# An antibody Fv against ferrous iron transport protein A

The target is ferrous iron transport protein A from Listeria, possibly one domain of it.

Target sequence: MSKQLNQAVIGEYVTITSLHITNPKLEKRLLSLGCKEGCEICIKQKGLFGGPCTFETKGQYISIRNCDACDIMVEVR

Starting antibody Fv, heavy chain then light, each numbered sequentially from its own first residue: VH: EVKLHQSGAELVNPGASVKISCKAPGYTDTSRFFEWVKQRPGHGLEWIGEINSLVGKPNYNEKFKDKATFTADTSSNTAYMQLSSLTSDDSAVYYCAKDLINYWGQGTTVTVSS VL: DIELTQSPSSMYASLGERVTITCKASQDIDDNVNWFQQKPGKSPKTLIYHADNLMDGVPSRFSGSGSGQDYSLIISSLEFEDMGIYYCLQFVTLPFTFGGGTKLELK

Modelled complex:
């Protein structure tokens, strides 16, 4: 079942099912990597202490604020 | 500060192998990644690689691909790094780290006798 | 590989002085930078993660700033205990790489 990115377990591989990005910097970064629906990602760090969450795709690490995580829906493979 | 506990110092012969352990406290650590870092005097810090302990899949810095082998035991929350075919260039302090290198172990000194 | 250039490589500073250490990346690292302090004979200790987030238990005189390729660690008022070597790390692209370090000594 689809869930928000920040609900995924650190270390599990998930597939993006929906992207509704409102943050322009994040949108540009994802486009430059060719990362859209169907893209496989792995959560590397969750933002304790109010810090960003970090996920990895294709050797690239993307840090996002928790408020941006709801823009990305994922599904466990 | 979360403490990662590494195995003790090693004095080894050239050509031998050594296996360093890194135990994380299970009750406070939700990170599934162990990172490994090498430090030699005059050469700074070098990232060796990481292991995803949830799925047991390593990822190596290409520079160390033929030197280091990572394993993990999730039941004991312990990661291992084996260094093979040791030479004097492998004499260093080796650190484990977690949470994208936010928490560090105490270091393990490896000395390769000349 | 992304190269991180720290400046200065070493410096002397007086107690109470504001200290700025810089880390310049060879390409945009998107705030994916950590700062560490290492005292002689000790393991590194993380001060700042994700460019400007203070690690729990680290004194508030430490702060981080920057964006793109240019990042700084700032000590607002130097204390005796702040002597040591400071490193930056990028974690935007594998392999992760460290800066060459900045040695901070009391004047």
């Amino acid at each position: 079942m689809s869930k928000q990115l920040n609900q995924a377990v650190i270390g599990e591989y998930v597939t993006i099912t929906s992207l509704h990005i409102t943050n322009p910097k994040l949108e540009k970064r994802l486009l430059s990597l060719g990362c859209k629906e169907g893209c496989e990602i792995c959560i590397k760090q969750k933002g304790l202490f109010g810090g960003p969450c970090t996920f990895e795709t294709k050797g690239q690490y993307i840090s996002i604020r928790n408020c941006d995580a709801c823009d990305i829906m994922v599904e466990v493979r | 500060e979360v403490k990662l506990h590494q195995s003790g110092a090693e004095l080894v012969n050239p050509g031998a192998s050594v296996k360093i352990s890194c135990k994380a406290p299970g009750y406070t650590d939700t990170s599934r990644f162990f990172e490994w870092v090498k430090q030699r005097p005059g050469h700074g810090l070098e990232w060796i690689g990481e292991i995803n302990s949830l799925v047991g899949k390593p990822n190596y810095n290409e520079k160390f691909k033929d030197k280091a082998t990572f394993t993990a035991d999730t039941s004991s929350n312990t990661a291992y790094m084996q260094l093979s075919s040791l030479t004097s260039d492998d004499s260093a302090v080796y650190y484990c780290a977690k949470d994208l290198i936010n928490y560090w172990g105490q270091g393990t000194t490896v000395t390769v006798s000349s | 590989d992304i190269e991180l250039t720290q400046s200065p490589s070493s410096m002397y500073a007086s107690l109470g002085e504001r200290v700025t250490i810089t880390c310049k990346a060879s390409q945009d690292i998107d705030d994916n930078v950590n700062w560490f302090q290492q005292k002689p004979g000790k393991s590194p200790k993380t001060l700042i993660y994700h460019a400007d987030n203070l690690m729990d238990g680290v004194p508030s005189r430490f702060s981080g700033s920057g964006s793109g390729q240019d990042y700084s660690l700032i000590i607002s008022s130097l204390e005796f205990e702040d002597m040591g070597i400071y490193y930056c790390l990028q974690f935007v692209t594998l392999p992760f790489t460290f800066g060459g370090g900045t040695k901070l000594e009391l004047k």

Structures and outcomes alike are computed, not measured: they are in silico predictions of binding, taken from a model's own scoring of the interface.

## Heavy CDR-H1 and target Lys44

The first mutant carried one substitution in heavy CDR-H1, Phe33→Asp. The phenylalanine had packed against target Ile10, Gly11, Cys42 and Lys44, a largely nonpolar contact with a lysine at its edge. The mutant was predicted to strengthen binding and became the running best. Asp33 packed on Lys44 and formed a salt bridge with it, while heavy Glu50 gave up its own salt bridge to that lysine. Nearby, heavy Lys57 gained a hydrogen bond to target Tyr13. A likely reason is charge: aspartate can pair with a lysine, and phenylalanine cannot.

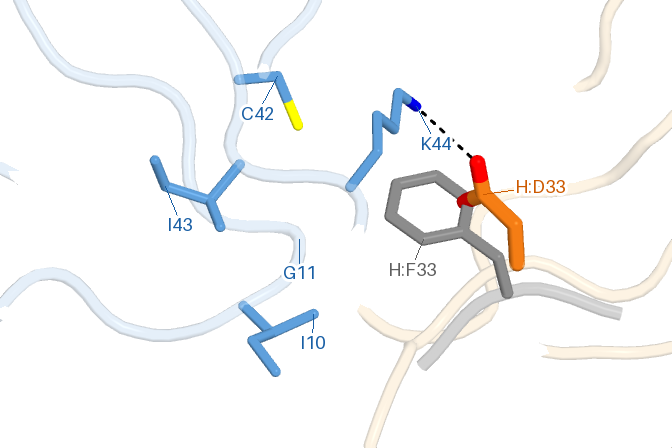
Heavy Phe33→Asp near target Ile10, Gly11, Cys42, Ile43 and Lys44, with the old side chain in gray, the new one in orange and the target's residues in blue. The close-ups each come from a single predicted structure, whose polar contacts are dashed; the discussion ignores those that don't recur across predictions.

## Target Gln45, Arg29 and Tyr61

The next mutant combined heavy Asp99→Asn / light Asp30→Thr / light Val92→Thr. Heavy Asp99, in CDR-H3, had packed on target Gln45 and bonded to it through both backbone and side chain. Light Asp30, in CDR-L1, had made salt bridges with target Lys25 and Arg29. Light Val92, in CDR-L3, had shared a backbone-to-backbone hydrogen bond with target Tyr61.

The mutant came out ahead in the prediction and was carried forward. Asn99 kept every contact with Gln45. Thr30 exchanged the salt bridges for a hydrogen bond to Arg29 and packing against it, and Thr92 kept the backbone bond while adding a hydrogen bond to Arg29. Light Tyr49 and Asp56 also picked up contacts with target Leu48 and Phe49. Asparagine and threonine are polar but uncharged, which may suit these positions, though the three effects cannot be separated.

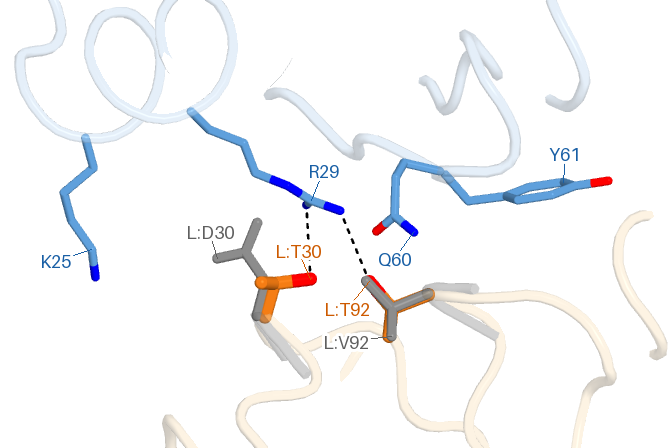
Light Val92→Thr and Asp30→Thr beside target Lys25, Arg29, Gln60 and Tyr61.

## Target Gly11 and Leu48

Heavy Asn52→Ser / light Tyr49→Leu touched two separate patches. Asn52, in CDR-H2, had used its side chain to hydrogen-bond the backbone of target Gly11. Tyr49, a light-chain framework residue next to CDR-L2, had bonded to the backbone of target Leu48 and packed on its side chain.

This mutant was predicted to weaken binding, so the running best stood. Neither Ser52 nor Leu49 kept a steady contact, and heavy Asp33 and light Asp56 lost packing on Lys44 and Phe49. Serine's shorter side chain may not reach Gly11, and leucine has no hydroxyl with which to replace tyrosine's hydrogen bond. Which loss mattered more is unknown.

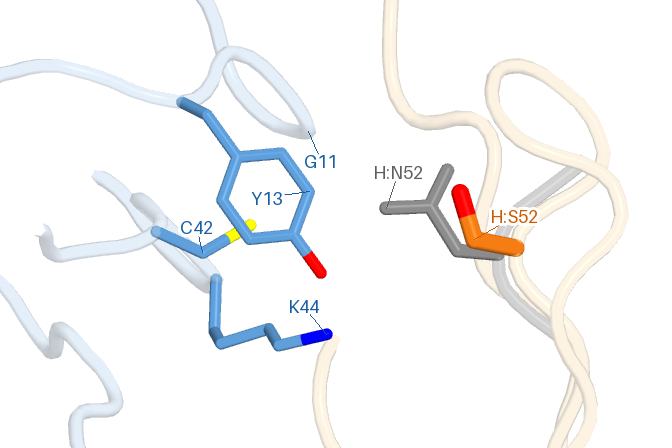
Heavy Asn52→Ser near target Gly11, Tyr13, Cys42 and Lys44.

## Heavy CDR-H2 and CDR-H3

Heavy Glu50→Asp / light Asp31→Glu swapped one acid for the other at two sites. Glu50, in CDR-H2, had held a hydrogen bond to target Tyr61. Asp31, in CDR-L1, had no steady contact with the target.

The pair was predicted to stabilize the complex and became the new running best. Yet Asp50 only grazed Tyr61, and Glu31 made no more steady contact than Asp31 had. Both changes conserve charge and alter only length, and the listed contacts do not explain the gain.

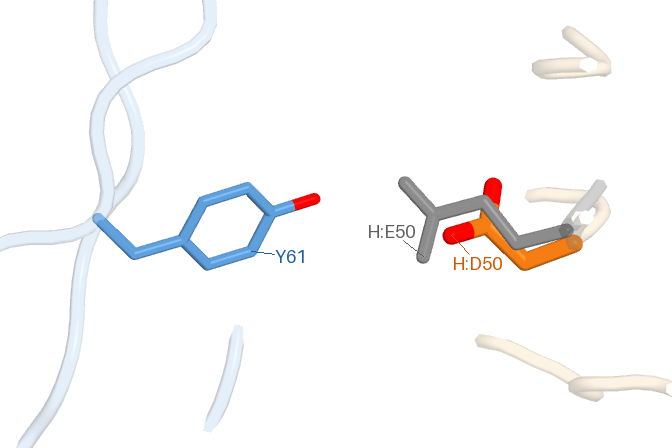
Heavy Glu50→Asp beside target Tyr61.

Heavy Leu54→Trp / heavy Leu100→His / light Thr92→Asp followed. Leu54, in CDR-H2, had packed on target Gly11 and Glu12. Leu100, in CDR-H3, had sat against Lys44, Gln45, Thr54 and Tyr61 of the target. Thr92 had kept its backbone bond to Tyr61.

Binding was predicted to be far weaker, and the running best was retained. The model could not place this mutant reliably, so there are no new contacts to interpret. Bulk at 54, polarity at 100 and charge at 92 are all possible culprits, and nothing here separates them.

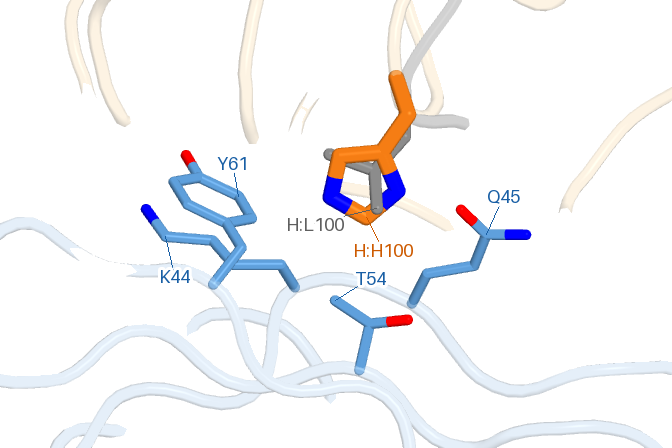
Heavy Leu100→His near target Lys44, Gln45, Thr54 and Tyr61.

A single substitution, heavy Asn52→Tyr, returned to the residue whose side chain bonded to the backbone of Gly11. It was predicted to destabilize the complex severely, leaving the running best unchanged. Tyr52 packed on target Ile10, Gly11 and Lys44, but the hydrogen bond was gone, and so was the packing of heavy Asp33 on Lys44. The larger aromatic ring probably crowded a spot that had suited a small polar side chain; touching more residues did not compensate.

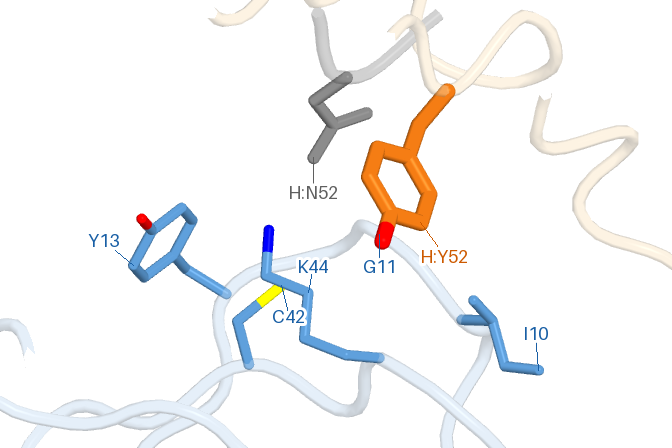
Heavy Asn52→Tyr near target Ile10, Gly11, Tyr13, Cys42 and Lys44.

## Light CDR-L2, CDR-L3 and the heavy-chain contacts

Light Asn53→Leu / light Thr93→Ser paired a CDR-L2 change with one in CDR-L3. Asn53 had lightly brushed target Gly51 and Pro52, while Thr93 had hydrogen-bonded to target Gln60 and packed on it.

The prediction was essentially level, and the running best was kept. Leu53 now packed on Pro52, as a nonpolar side chain can, and Ser93 preserved the hydrogen bond to Gln60 without the packing. Elsewhere, heavy Leu100, light Tyr49 and light Asp56 each lost a packing contact, so small gains and losses may have offset one another.

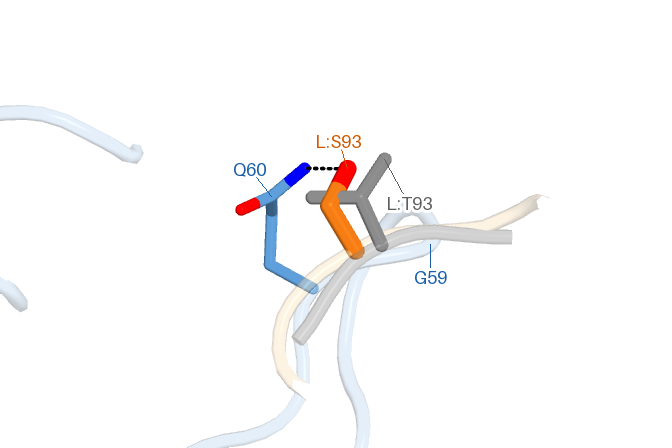
Light Thr93→Ser beside target Gly59 and Gln60.

Heavy Arg32→Leu / heavy Asn99→Tyr / light Phe96→Trp spanned both chains. Arg32, in CDR-H1, had packed on target Ile10 and Gly11. Asn99 had held Gln45 through backbone and side-chain hydrogen bonds, and Phe96, in CDR-L3, had packed on Tyr61.

The mutant fell far behind in the prediction, and the running best stayed in place. Its placement on the target was too uncertain to yield trustworthy contacts. Tyrosine is much larger than asparagine, and a poor fit at 99 is plausible, but the other two substitutions could equally be responsible.

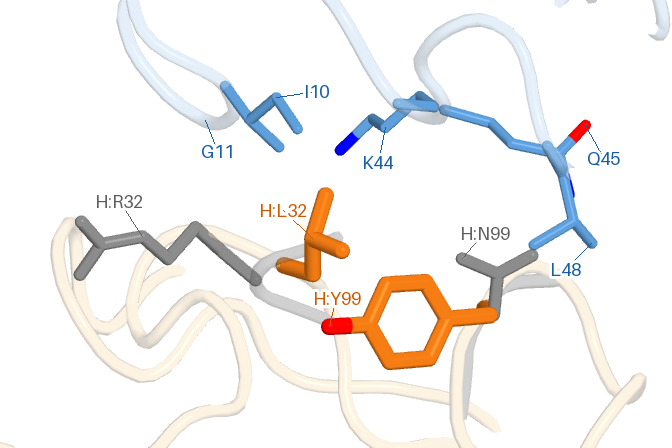
Heavy Arg32→Leu and Asn99→Tyr, laid onto the earlier design's pose, near target Ile10, Gly11, Lys44, Gln45 and Leu48.

Light Asp56→Thr / light Thr92→Asp / light Leu94→Gly worked on the light chain alone. Asp56, in CDR-L2, had packed on target Phe49; Thr92 had bonded backbone to backbone with Tyr61; Leu94 had packed its side chain on that same tyrosine.

Binding was predicted to weaken greatly, and the running best held. The antibody shifted on the target. Asp92 gained a salt bridge with Arg29, but Thr56 made no steady contact, Gly94 met Tyr61 only through the backbone, and heavy Arg32 lost its packing on Ile10 and Gly11. Glycine has no side chain to replace leucine's packing, which may have contributed; the new salt bridge did not rescue the combination.

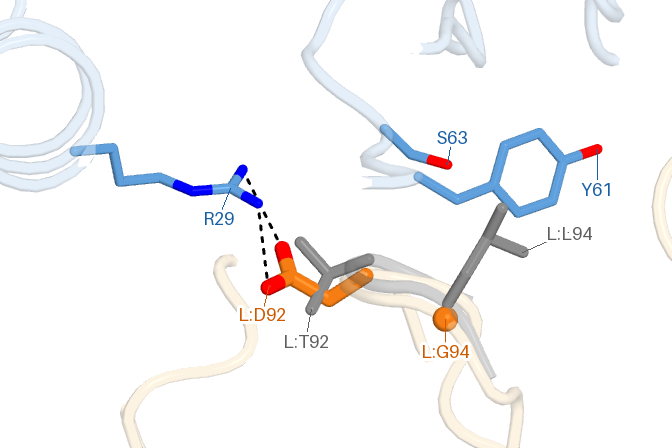
Light Thr92→Asp and Leu94→Gly, with the old binder laid onto the new pose, near target Arg29, Tyr61 and Ser63.

## The CDR-H2 and CDR-L2 loops

Heavy Leu54→Asp / heavy Lys57→Ala / light His50→Gly altered three contact residues. Leu54 had packed on Gly11 and Glu12, and Lys57 on Tyr13. His50, in CDR-L2, had hydrogen-bonded to target Gln45, Thr54 and Ser63 and packed on Pro52.

The mutant was predicted to destabilize the complex strongly and was not carried forward. None of the three new residues made steady contact, and heavy Arg32 and Asp33 lost packing too. Removing two side chains and placing an acid near target Glu12 plausibly stripped away useful contacts, though the shares cannot be divided.

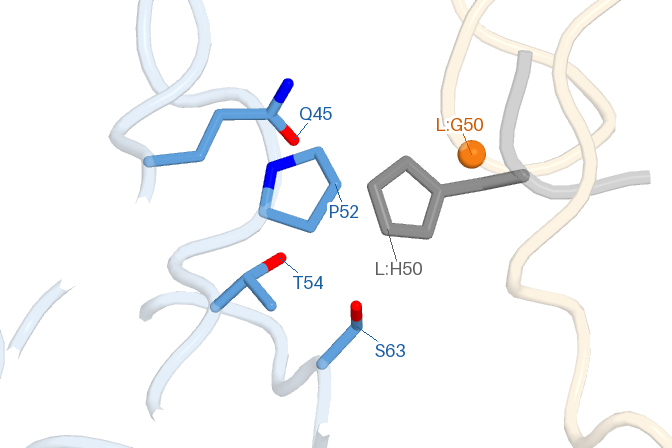
Light His50→Gly near target Gln45, Pro52, Thr54 and Ser63.

Heavy Tyr103→Pro / light Asp56→Trp came next. Tyr103, in CDR-H3, had made only slight contact with target Leu48 and Phe49, while Asp56 had packed on Phe49.

The mutant came out behind in the prediction, and the running best was unchanged. Neither replacement held a steady contact. Light Thr92 gained a hydrogen bond to Arg29, but heavy Asn99 lost its backbone bond to Gln45 and its packing there, and Leu100 lost packing on Lys44. Proline is a rigid residue and may have disturbed CDR-H3, although the tryptophan was present as well.

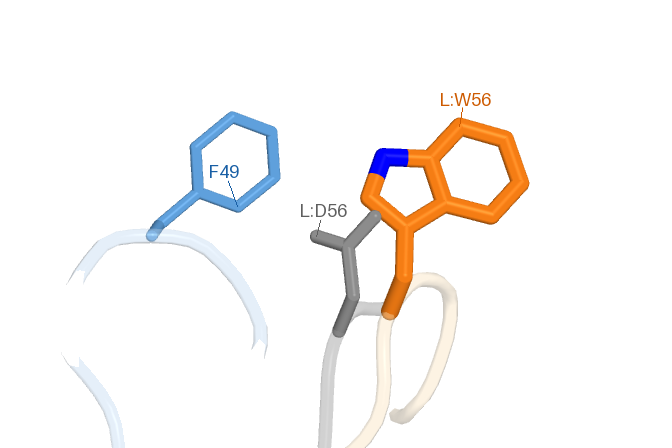
Light Asp56→Trp near target Phe49.

## Charges facing Lys44 and Arg29

Heavy Asp33→Phe / heavy Asp50→Glu / light Thr30→Asp restored the starting residues at three positions. Asp33 had packed on and salt-bridged Lys44, Asp50 had barely met Tyr61, and Thr30 had hydrogen-bonded to Arg29 and packed on it.

Binding was predicted to be much weaker, and the running best remained. The contacts looked rich: Phe33 packed on Ile10, Gly11, Cys42 and Lys44; Glu50 formed a salt bridge with Lys44 and a hydrogen bond to Tyr61; Asp30 formed a salt bridge with Arg29. A longer list of contacts was therefore no guide to the result. The loss of Asp33 may have counted, since the opposite change alone had helped.

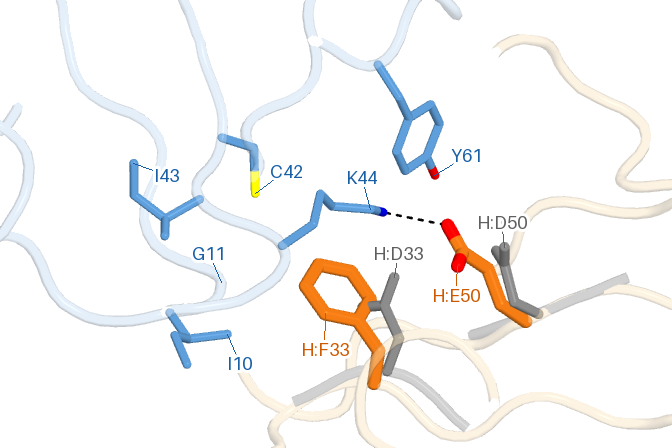
Heavy Asp33→Phe and Asp50→Glu near target Ile10, Gly11, Cys42, Ile43, Lys44 and Tyr61.

## Light CDR-L3 over Gly59, Gln60 and Tyr61

Light Thr93→Ser was then made alone, at the residue that hydrogen-bonded to and packed on Gln60. The prediction barely moved, and the running best was kept. Ser93 made only slight contact with Gly59 and Gln60. The two side chains are similar, both small with a hydroxyl, and this position appears to tolerate either.

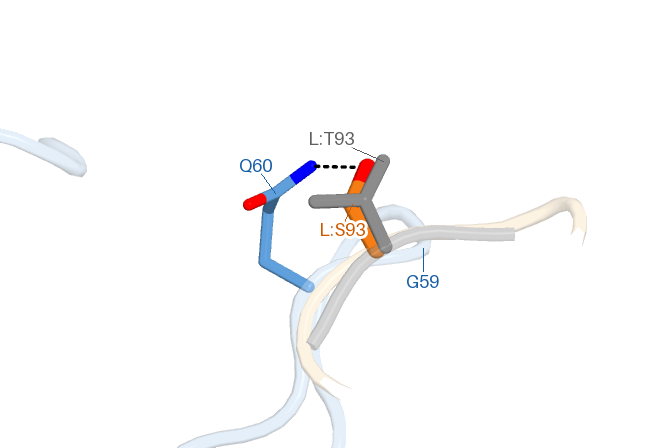
Light Thr93→Ser on its own, beside target Gly59 and Gln60.

Heavy Asp29→Leu / light Phe91→Leu / light Leu94→Ala joined a CDR-H1 change to two in CDR-L3. Asp29 had just touched Ile10, Phe91 had lightly met Tyr61 and Ser63, and Leu94 had packed on Tyr61.

The mutant was predicted to bind far less strongly, so the running best stood. Leu29 and Leu91 still made only marginal contacts, and Ala94 swapped the packing on Tyr61 for a backbone-to-backbone bond with target Gly59. Alanine is probably too small to replace leucine's nonpolar contact, but the other substitutions may share the blame.

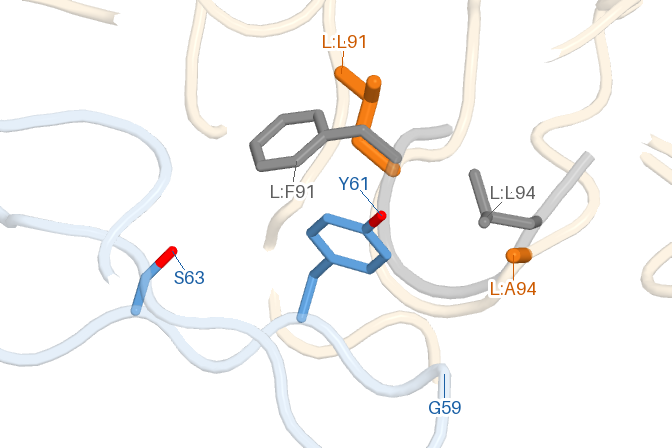
Light Leu94→Ala and Phe91→Leu near target Gly59, Tyr61 and Ser63.

Light Leu94→Phe tested the same position by itself, again replacing the leucine that packed on Tyr61. It was predicted to weaken binding, and the running best was retained. Phe94 lost that packing and bonded backbone to backbone with Gly59. Phenylalanine is nonpolar too, so size or shape, rather than polarity, seems the likelier problem.

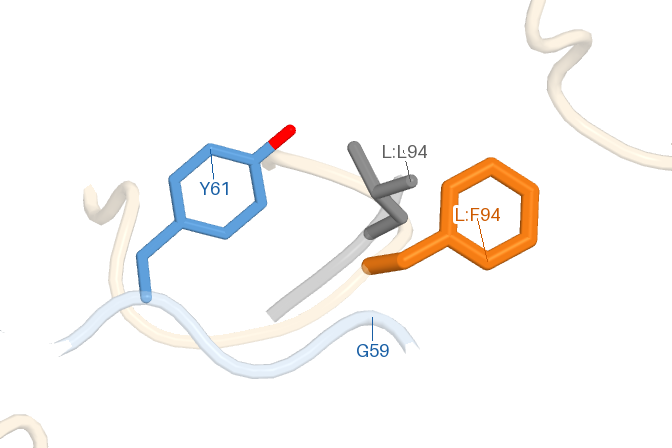
Light Leu94→Phe beside target Gly59 and Tyr61.

## The light-chain edge, from Leu48 to Ser63

Light Asn32→Gly / light Tyr49→Phe / light Asp56→Ser changed three contacting residues. Asn32, in CDR-L1, had hydrogen-bonded to the backbone of Tyr61 and to Ser63. Tyr49 had bonded to the backbone of Leu48 and packed on Leu48 and Phe49, and Asp56 had packed on Phe49.

The mutant was predicted to destabilize the complex, and the running best was unchanged. All three replacements lacked steady contacts, and heavy Asn99 lost its hold on Gln45. Light Glu31 gained a salt bridge with Arg29 and packing on Tyr61 and Ile62, without offsetting the deficit. Glycine and phenylalanine cannot supply the side-chain hydrogen bonds of asparagine and tyrosine, a plausible part of the loss.

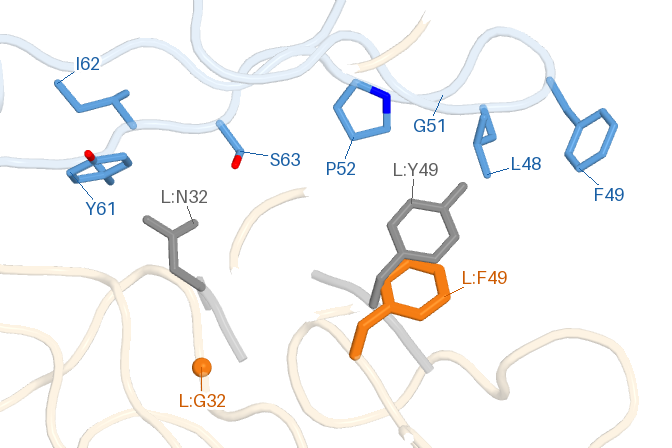
Light Tyr49→Phe and Asn32→Gly near target Leu48, Phe49, Gly51, Pro52, Tyr61, Ile62 and Ser63.

Light Asn53→Leu was also made alone, where asparagine had only brushed Gly51 and Pro52. The prediction showed no meaningful change, and the running best was kept. Leu53 packed on Pro52, a reasonable nonpolar pairing, but the extra contact brought no predicted advantage.

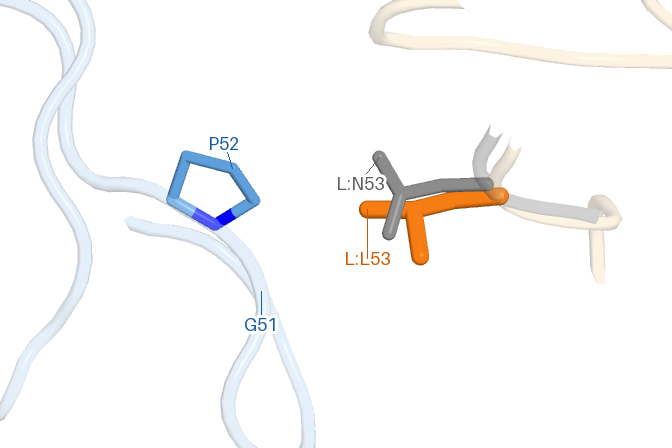
Light Asn53→Leu beside target Gly51 and Pro52.

## The overall best

The best design was the mutant that added heavy Glu50→Asp / light Asp31→Glu to the earlier gains. It also carries heavy Phe33→Asp, heavy Asp99→Asn, light Asp30→Thr and light Val92→Thr. It was predicted to bind far better than the start, with a confidently modelled interface.

Final antibody Fv, heavy chain then light: VH: EVKLHQSGAELVNPGASVKISCKAPGYTDTSRDFEWVKQRPGHGLEWIGDINSLVGKPNYNEKFKDKATFTADTSSNTAYMQLSSLTSDDSAVYYCAKNLINYWGQGTTVTVSS VL: DIELTQSPSSMYASLGERVTITCKASQDITENVNWFQQKPGKSPKTLIYHADNLMDGVPSRFSGSGSGQDYSLIISSLEFEDMGIYYCLQFTTLPFTFGGGTKLELK

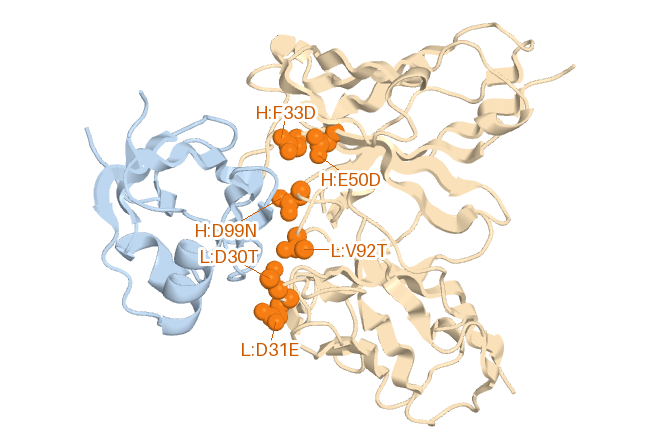
The whole final complex, with the target in pale blue, the binder in pale orange and the side chains that differ from the start as orange spheres.

## What this target wants from a binder

The predictions favored a short acid at heavy 33, facing Lys44; that substitution was beneficial alone. At heavy 52 they favored a small polar side chain able to bond to the backbone of Gly11. Tyrosine alone was strongly disfavored there, and serine fared poorly in a pair.

Light 94 wants leucine against Tyr61. Phenylalanine alone was worse, and glycine and alanine appeared only in losing combinations. Light 53 and 93 were forgiving: leucine and serine, respectively, made little predicted difference.

Other lessons are less certain because substitutions came together. The evidence leans toward asparagine at heavy 99 for Gln45, nonpolar leucines at heavy 54 and 100, and hydrogen-bonding side chains at light 32, 49 and 50. Uncharged threonine at light 30 and 92 looks suitable near Arg29; aspartate at either position appeared only in mutants predicted to be far worse. The preference for aspartate at heavy 50 remains unexplained.

What to avoid is extra bulk at heavy 52 or light 94, and the assumption that another salt bridge or a longer contact list means stronger predicted binding.